Interviewer: The target is hemerythrin from Heliobacteriaceae: MFKWDEKYKIGIWQIDEQHQELFRIAGQAYNLLNETREDKFDDIIEVIKELQRYTVYHFNTEEGFMTEHNYDGFRVQKQQHGEFVNKIYSIEAEQINEDQEDFILGLLCYVSEWLINHILEEDMKMVKLKRLRA

The starting minibinder is: DEEELSAETLAEALEAAEEAMEEAADDGDGDEDGFFSIYVSVFRDFGFDVDEDDFRNSPAFLLVLLLVLVDQAMRRKGSGRSLSRAFRRFFRQ

Backbone model:
């Protein structure tokens, strides 16, 4: 009797898959933290580039879906997407090299905070929509 | 306010969790589930929606698990670094 069962399964599976990719990228950063190498700059740059590519792909997919379905939360999601993109694209080599381990820790915390807030907002909006239409 | 969590709220929750982890380590309990429970309890007190009825399958649960793994890795290395300080520095840049 779940009205959104078919849509929930397909839509959430696609979102879960994309968030699993973000977890994989965070796992790369975690592994860099555990490595004993002295200079990790090139590998940190690669993690940042993967975040940039994922961000563009993920946000374009979500915004396209929201526009196609006239999703009520489009403006808020677009603002959150813009904030994340601006932060990731503004990273400079000087920030990384000042203290590479500290940078990796801060990046992991920031990505984790963003995921928590992003996921919680989407879950709350979906629950609210289900209640209004029930 | 529960509806809008700030970066400072996350930093405070990380600080509180780090302190609680230090106290648990002194007790010598050694229970990995105990460390995870400490993070869940602290983050819930700071307004993170780690659902007590479905926390094992929630995205917030998975992210808390990641944070615990990072904290344990830093403690194992003996680096003296703090998650809350690193986050504050990164966020405010």
């Amino acid at each position: 009797m779940f009205k959104w069962d078919e849509k929930y399964k397909i839509g959430i599976w696609q979102i879960d898959e994309q968030h699993q990719e973000l977890f994989r990228i965070a796992g790369q950063a975690y592994n860099l933290l555990n490595e004993t190498r002295e200079d990790k700059f090139d590998d940190i740059i690669e993690v940042i580039k993967e975040l940039q590519r994922y961000t563009v792909y993920h946000f374009n997919t979500e915004e396209g879906f929201m526009t196609e379905h006239n999703y009520d939360g489009f403006r808020v999601q677009k603002q959150q997407h813009g904030e994340f993109v601006n932060k990731i694209y503004s990273i400079e080599a000087e920030q990384i090299n000042e203290d590479q381990e500290d940078f990796i820790l801060g990046l992991l915390c920031y990505v984790s905070e963003w995921l928590i807030n992003h996921i919680l907002e989407e879950d709350m909006k979906m629950v609210k929509l289900k209640r209004l239409r029930a | 306010d529960e509806e809008e969590l700030s970066a400072e709220t996350l930093a405070e929750a990380l600080e509180a969790a780090e302190e609680a982890m230090e106290e648990a380590a002194d007790d010598g309990d050694g229970d990995e589930d105990g460390f995870f429970s400490i993070y869940v309890s602290v983050f819930r007190d700071f307004g993170f929606d780690v659902d007590e009825d479905d926390f094992r399958n929630s995205p917030a649960f998975l992210l808390v698990l990641l944070l615990v793994l990072v904290d344990q890795a830093m403690r194992r290395k003996g680096s003296g670094r703090s998650l809350s300080r690193a986050f504050r520095r990164f966020f405010r840049q």

Designer: All structures and outcomes here are computed predictions, untested by experiment.

Interviewer: Are Pro59Ala and Met74Leu likely to reinforce the interaction?

Designer: No, they likely undermine it, so the starting design remains the reference. In binder helix 3, Pro59 has no steady contact, while Met74 rests against target Leu33 and Leu105. The variant has no reliable placement, and neither mutation can be blamed alone.

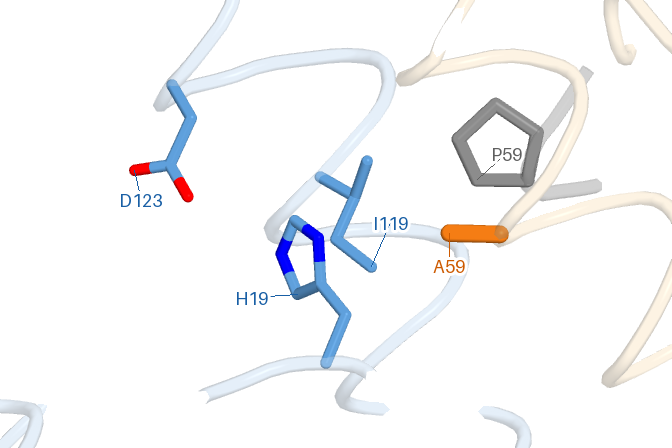
Pro59Ala near target His19, Ile119 and Asp123, with the old side chain gray, the new one orange and target residues blue. These views use one predicted model apiece and draw its polar contacts as dashes; the discussion ignores those that don't recur across predictions.

Interviewer: Do Pro59Ile and Gln93Ile loosen the binder's hold?

Designer: Yes, the predicted hold is reduced. Gln93, at the binder's tail, hydrogen-bonds to target Gln95, which isoleucine's side chain cannot do. The pose is uncertain, though, and losing the rigid proline may also matter.

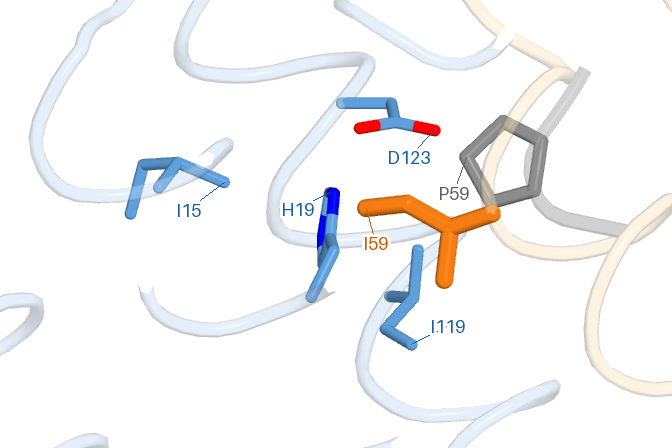
Pro59Ile near target Ile15, His19, Ile119 and Asp123.

Interviewer: Which way does binding move with Leu10Asn and Arg81Gln?

Designer: Downward: predicted binding deteriorates, with no dependable pose. Leu10 in helix 1 lies against target Glu113, and the loop residue Arg81 forms salt bridges with target Asp99 and Glu101. Losing either the nonpolar surface or the positive charge could be costly.

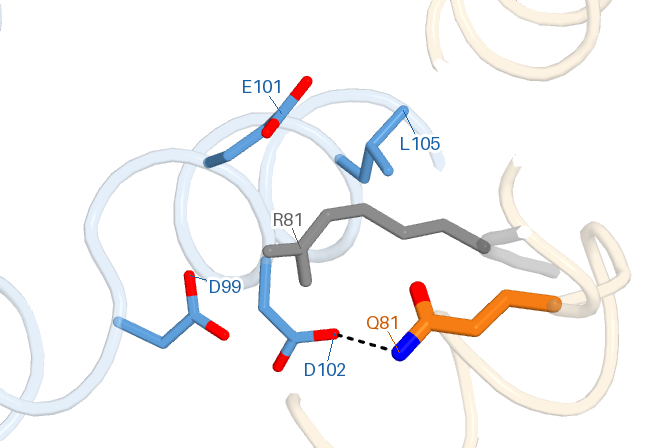
Arg81Gln near target Asp99, Glu101 and Asp102.

Interviewer: Do Phe43Leu and Val70Ile enhance binding?

Designer: No, they reduce predicted binding. Phe43 in helix 2 has no lasting target contact, and Val70 in helix 3 touches target Tyr30. Both stay hydrophobic, and with the variant's placement unresolved, contacts don't explain the decline.

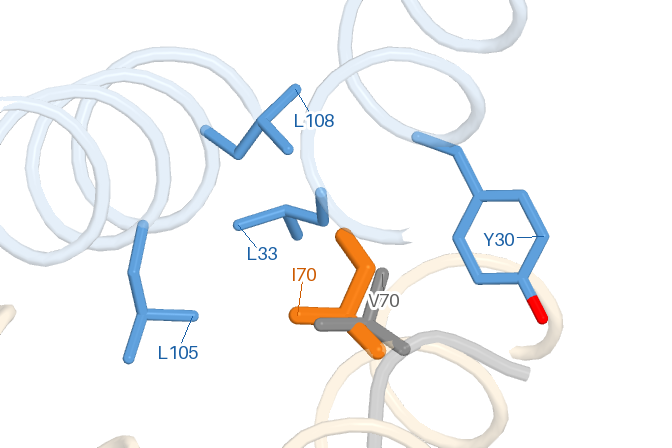
Val70Ile near target Tyr30, Leu105 and Leu108.

Interviewer: Are Arg76His and Phe90Trp likely to strengthen the interaction?

Designer: No, they likely weaken it, leaving the pose in doubt. Arg76 in helix 3 makes no regular contact, but Phe90 in helix 4 nestles among target Lys87, Ile91, Phe103, Gly106, Leu107 and Tyr110. Tryptophan may be too large there, though it isn't tested alone.

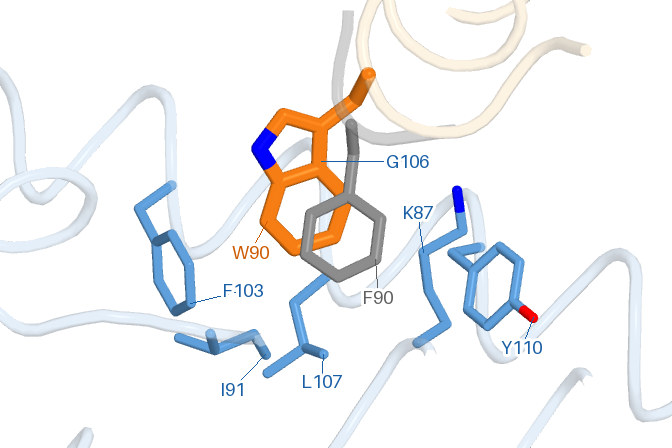
Phe90Trp among target Ile91, Phe103, Gly106, Leu107 and Tyr110.

Interviewer: Do Val70Tyr and Arg81Tyr reduce the hold?

Designer: Yes, the modelled hold weakens, and no clear pose emerges. One tyrosine adds a bulky ring beside target Tyr30, and the other removes the charge that pairs with target Asp99 and Glu101. Either could be responsible.

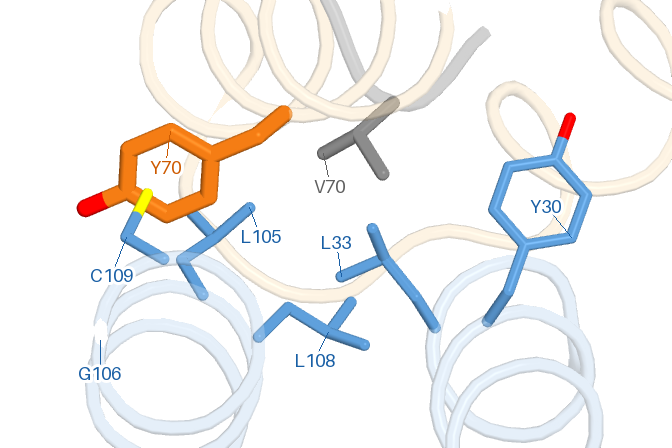
Val70Tyr, laid onto the earlier pose, near target Tyr30, Leu105 and Leu108.

Interviewer: In which direction does Gln93Glu take binding?

Designer: Downward: predicted binding worsens. Glutamate keeps the shape but replaces the amide that bonds to target Gln95 with a negative charge. Nearby target acids might repel it, but there is no trustworthy pose to confirm that.

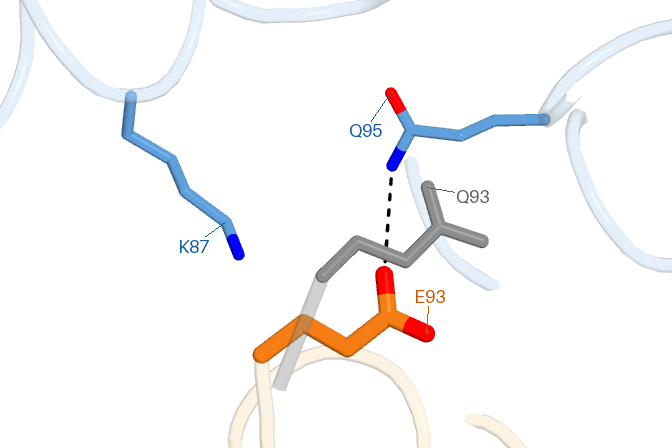
Gln93Glu near target Lys87 and Gln95.

Interviewer: Does Val70Leu enhance binding?

Designer: Yes, predicted binding improves greatly, and this becomes the reference. Valine reaches only target Tyr30, whereas leucine also meets Met1, Leu105 and Leu108. Its longer nonpolar side chain seems to fill that hydrophobic patch. Binder Arg81 also gains a salt bridge with target Asp102, while binder Gln93 loses its hydrogen bond.

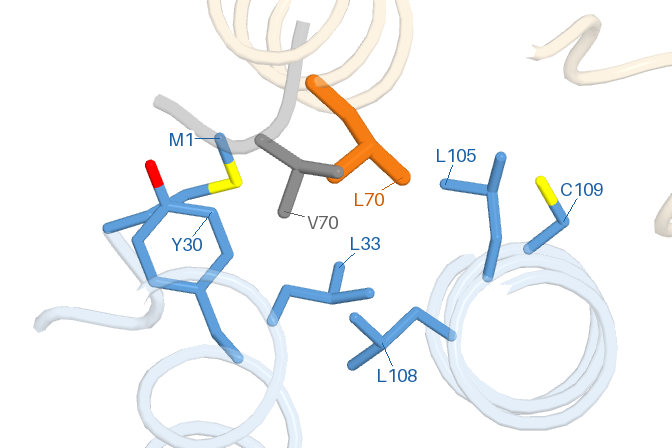
Val70Leu among target Met1, Tyr30, Leu105 and Leu108.

Interviewer: Are Leu83Met and Arg89Ser likely to reinforce the interaction?

Designer: No, they likely undermine it severely. In helix 4, Leu83 sits against target Leu105 and Cys109, and Arg89 forms a salt bridge with target Asp102. Methionine stays nonpolar, but serine cannot replace that charge, making it my suspect. The variant finds no convincing pose.

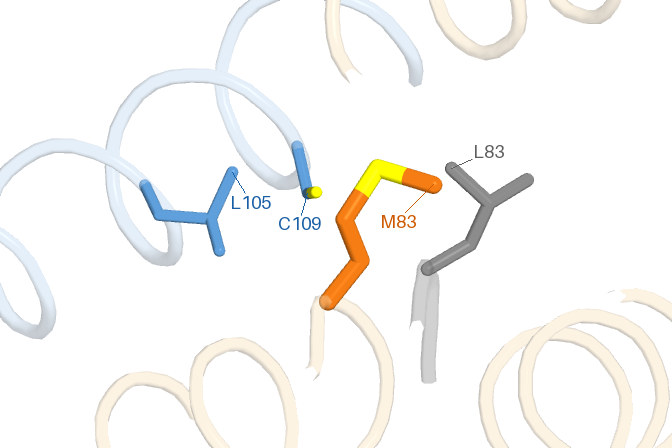
Leu83Met beside target Leu105 and Cys109.

Interviewer: Do Leu63Val and Arg85His weaken the hold?

Designer: No, the predicted hold becomes firmer, and both join the reference. Leu63 in helix 3 touches target Ser112 and Glu113. In a shifted pose, valine meets Phe23, Ser112, Leu115 and Ile116, and binder Leu62 and Leu66 pick up target Phe23 and Tyr30 respectively. Arg85 in helix 4 only grazes target Asp102, and histidine makes no steady contact. The smaller valine may let helix 3 settle against more hydrophobic surface, but its effect isn't isolated.

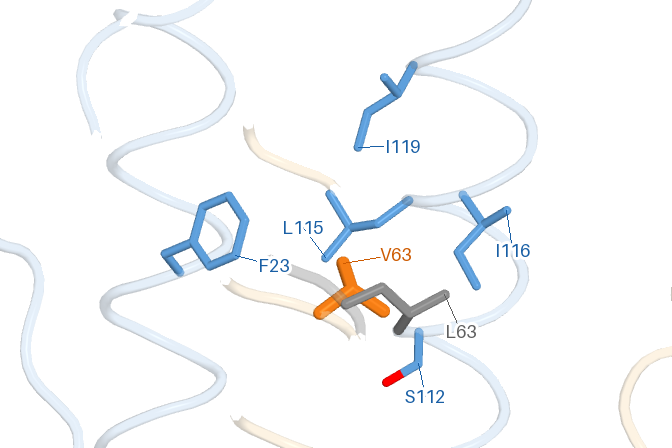
Leu63Val, with the old binder laid onto the new pose, near target Phe23, Ser112, Leu115 and Ile116.

Interviewer: Which way does Ala86Trp move binding?

Designer: Sharply downward in the prediction. Ala86 in helix 4 lies against target Leu105. The variant cannot be placed with confidence, and I infer that this close approach leaves no room for tryptophan.

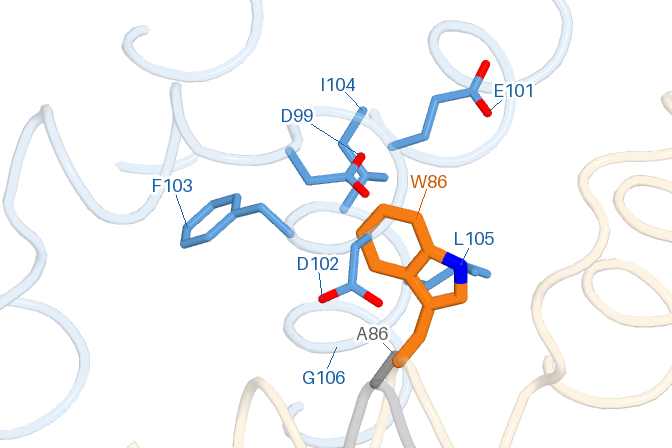
Ala86Trp, laid onto the earlier pose, near target Asp102, Leu105 and Gly106.

Interviewer: Do Arg56Asn and Leu62Ile enhance binding?

Designer: No, they greatly reduce predicted binding. Loop position 56 goes from no steady contact to brushing target Lys7. Leu62 lies against target Trp4 and Phe23, while isoleucine meets Tyr8 instead. The pose shifts, and binder Val63 loses target Phe23 and Leu115. Branching next to the backbone may fit poorly here.

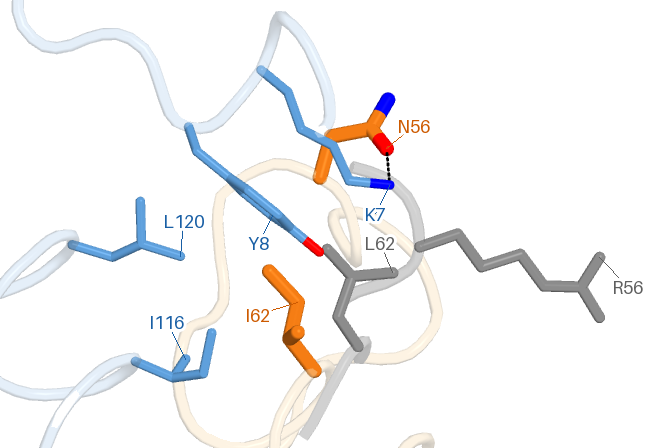
Leu62Ile and Arg56Asn, with the old binder laid onto the new pose, near target Lys7, Tyr8, Ile116 and Leu120.

Interviewer: Are Pro59Ala and Leu62Glu likely to strengthen the interaction?

Designer: No, they likely weaken it greatly. In the reference, Pro59 now touches target Ile10, Trp13, Phe23 and Ile119; alanine moves to Asn117, Leu120 and Glu121. Glu62 gains a salt bridge with target Lys7 and a hydrogen bond to Tyr8, but gives up Trp4 and Phe23. Binder Val63 also leaves target Phe23 as the pose shifts. The polar bonds apparently don't repay the lost hydrophobic packing.

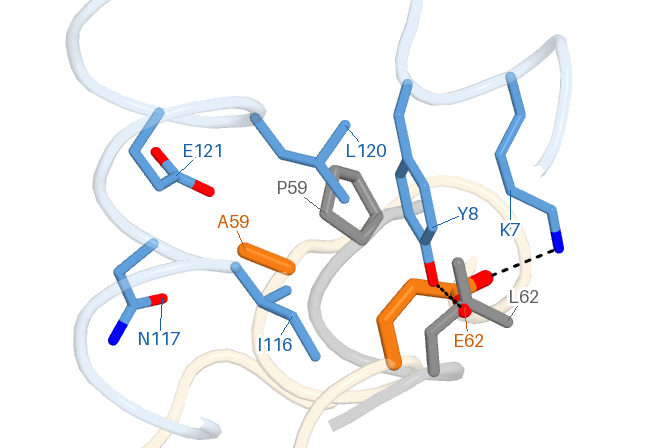
Leu62Glu and Pro59Ala, with the old binder laid onto the new pose, near target Lys7, Tyr8, Leu120 and Glu121.

Interviewer: Do Asn57Met and Leu66Trp reduce the hold?

Designer: Yes, the predicted hold drops steeply. Loop position 57 trades faint contact with target Ile10 and Trp13 for faint contact with Lys7. Leu66 touches target Phe2 and Tyr30, while tryptophan touches Met1, Phe2 and Ser112. Its bulk may displace helix 3, since binder Leu62 and Val63 both lose target Phe23.

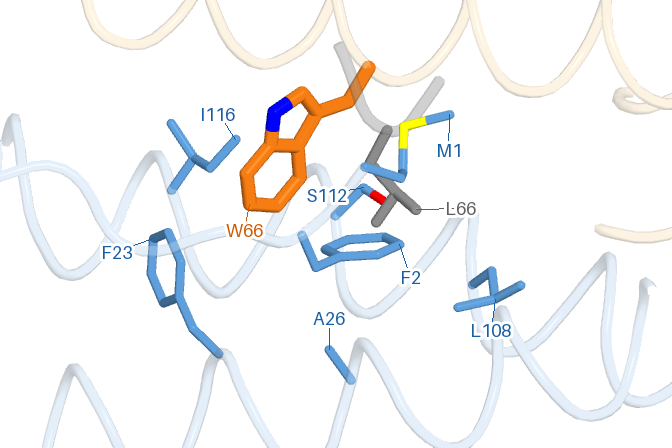
Leu66Trp near target Met1, Phe2, Phe23 and Ser112.

Interviewer: Which direction does binding take with Leu62Val and Arg81Glu?

Designer: Far downward in the prediction, with no settled pose. Valine may be too short to reach target Trp4 and Phe23 as leucine does. Glutamate puts a negative charge where arginine pairs with target Asp99 and Glu101. Both could contribute.

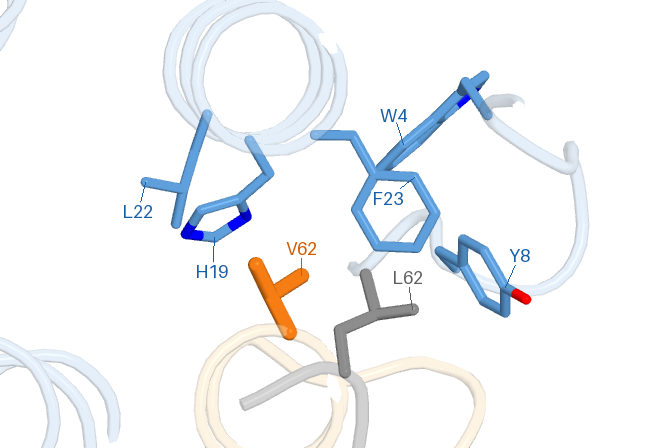
Leu62Val near target Trp4, Tyr8 and Phe23.

Interviewer: Do Ala73Leu and Gln93Asn enhance binding?

Designer: Yes, they enhance predicted binding, giving a new reference. Ala73 in helix 3 only skims target Asn34, whereas leucine packs against Tyr30, Leu33 and Asn34. Position 93 stays a neutral amide, lightly touching target Lys87 and Gln95. Leucine filling spare room is the likelier cause, though the mutations come together.

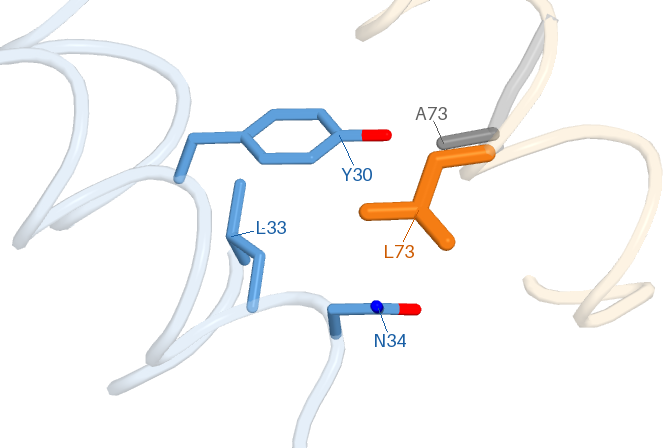
Ala73Leu beside target Tyr30, Leu33 and Asn34.

Interviewer: Are Leu69Asp and Leu83Met likely to reinforce the interaction?

Designer: No, they likely leave it about as is, so the reference stays. Leu69 in helix 3 covers target Met1, Phe2 and Tyr30, while aspartate just brushes Met1 and Tyr30. Met83 keeps leucine's contacts with target Leu105 and Cys109. Other contacts come and go, perhaps balancing out. Methionine's tolerance here points further toward Arg89Ser in their earlier pairing.

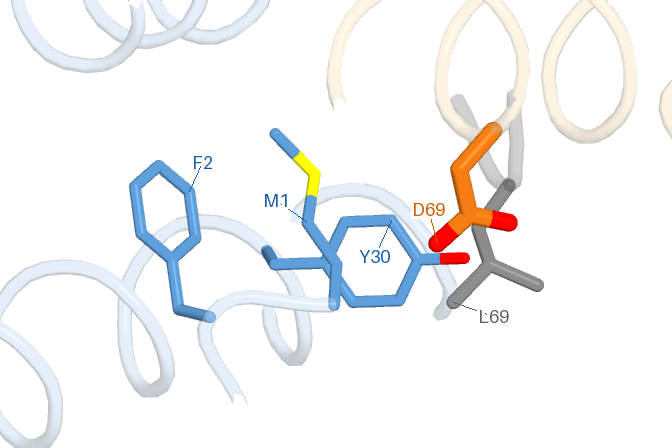
Leu69Asp near target Met1, Phe2 and Tyr30.

Interviewer: Do Met21Ile and Phe87Tyr loosen the hold?

Designer: Yes, the predicted hold is much reduced. Position 21 in helix 1 has no steady target contact either way. Phe87 in helix 4 rests on target Cys109, Tyr110 and Glu113; tyrosine keeps the first two and hydrogen-bonds to Glu113. Binder Ser6 loses its bond to target Asn117. These modest changes don't explain so large a drop.

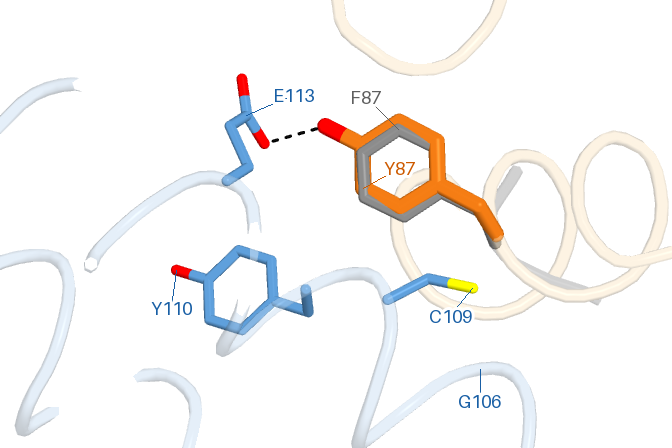
Phe87Tyr near target Cys109, Tyr110 and Glu113.

Interviewer: Which design is best overall?

Designer: The one carrying Leu63Val, Val70Leu, Ala73Leu, Arg85His and Gln93Asn. It has a confidently modelled interface and is predicted to bind far better than the start.

Its sequence is: DEEELSAETLAEALEAAEEAMEEAADDGDGDEDGFFSIYVSVFRDFGFDVDEDDFRNSPAFLVVLLLVLLDQLMRRKGSGRSLSHAFRRFFRN

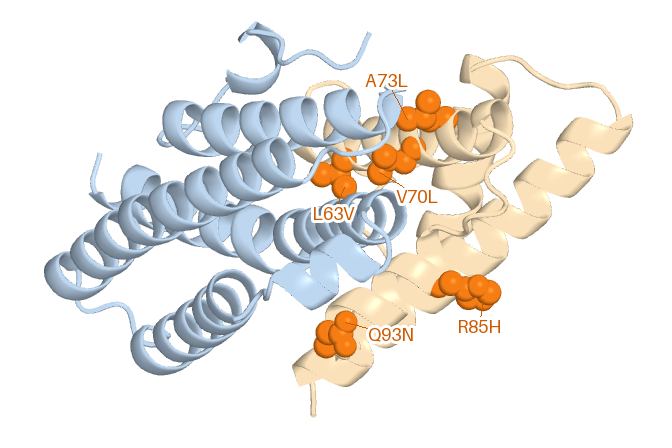
The final complex, with the target pale blue, the binder pale orange and side chains that differ from the start as orange spheres.

Interviewer: What does this target want from a binder?

Designer: The predictions favor closely sized hydrophobic side chains along helix 3. Leu62 and Val63 cover the region around target Phe23, Leu66 meets target Phe2, and Leu70, Leu73 and Met74 cover the patch around target Tyr30, Leu33 and Leu105. Leucine at 70 is the clearest individual gain.

On helix 4, they favor leucine or methionine at 83, a small alanine at 86, and phenylalanines at 87 and 90 against target Tyr110. Arginines at 81 and 89 complement target Asp99, Glu101 and Asp102.

They disfavor tryptophan at 86 and glutamate at 93. Less certainly, because the mutations come in pairs, they argue against tryptophan at 66 or 90, replacing Pro59 or Leu62, removing those arginines, and trading hydrophobic packing around target Phe23 for polar bonds.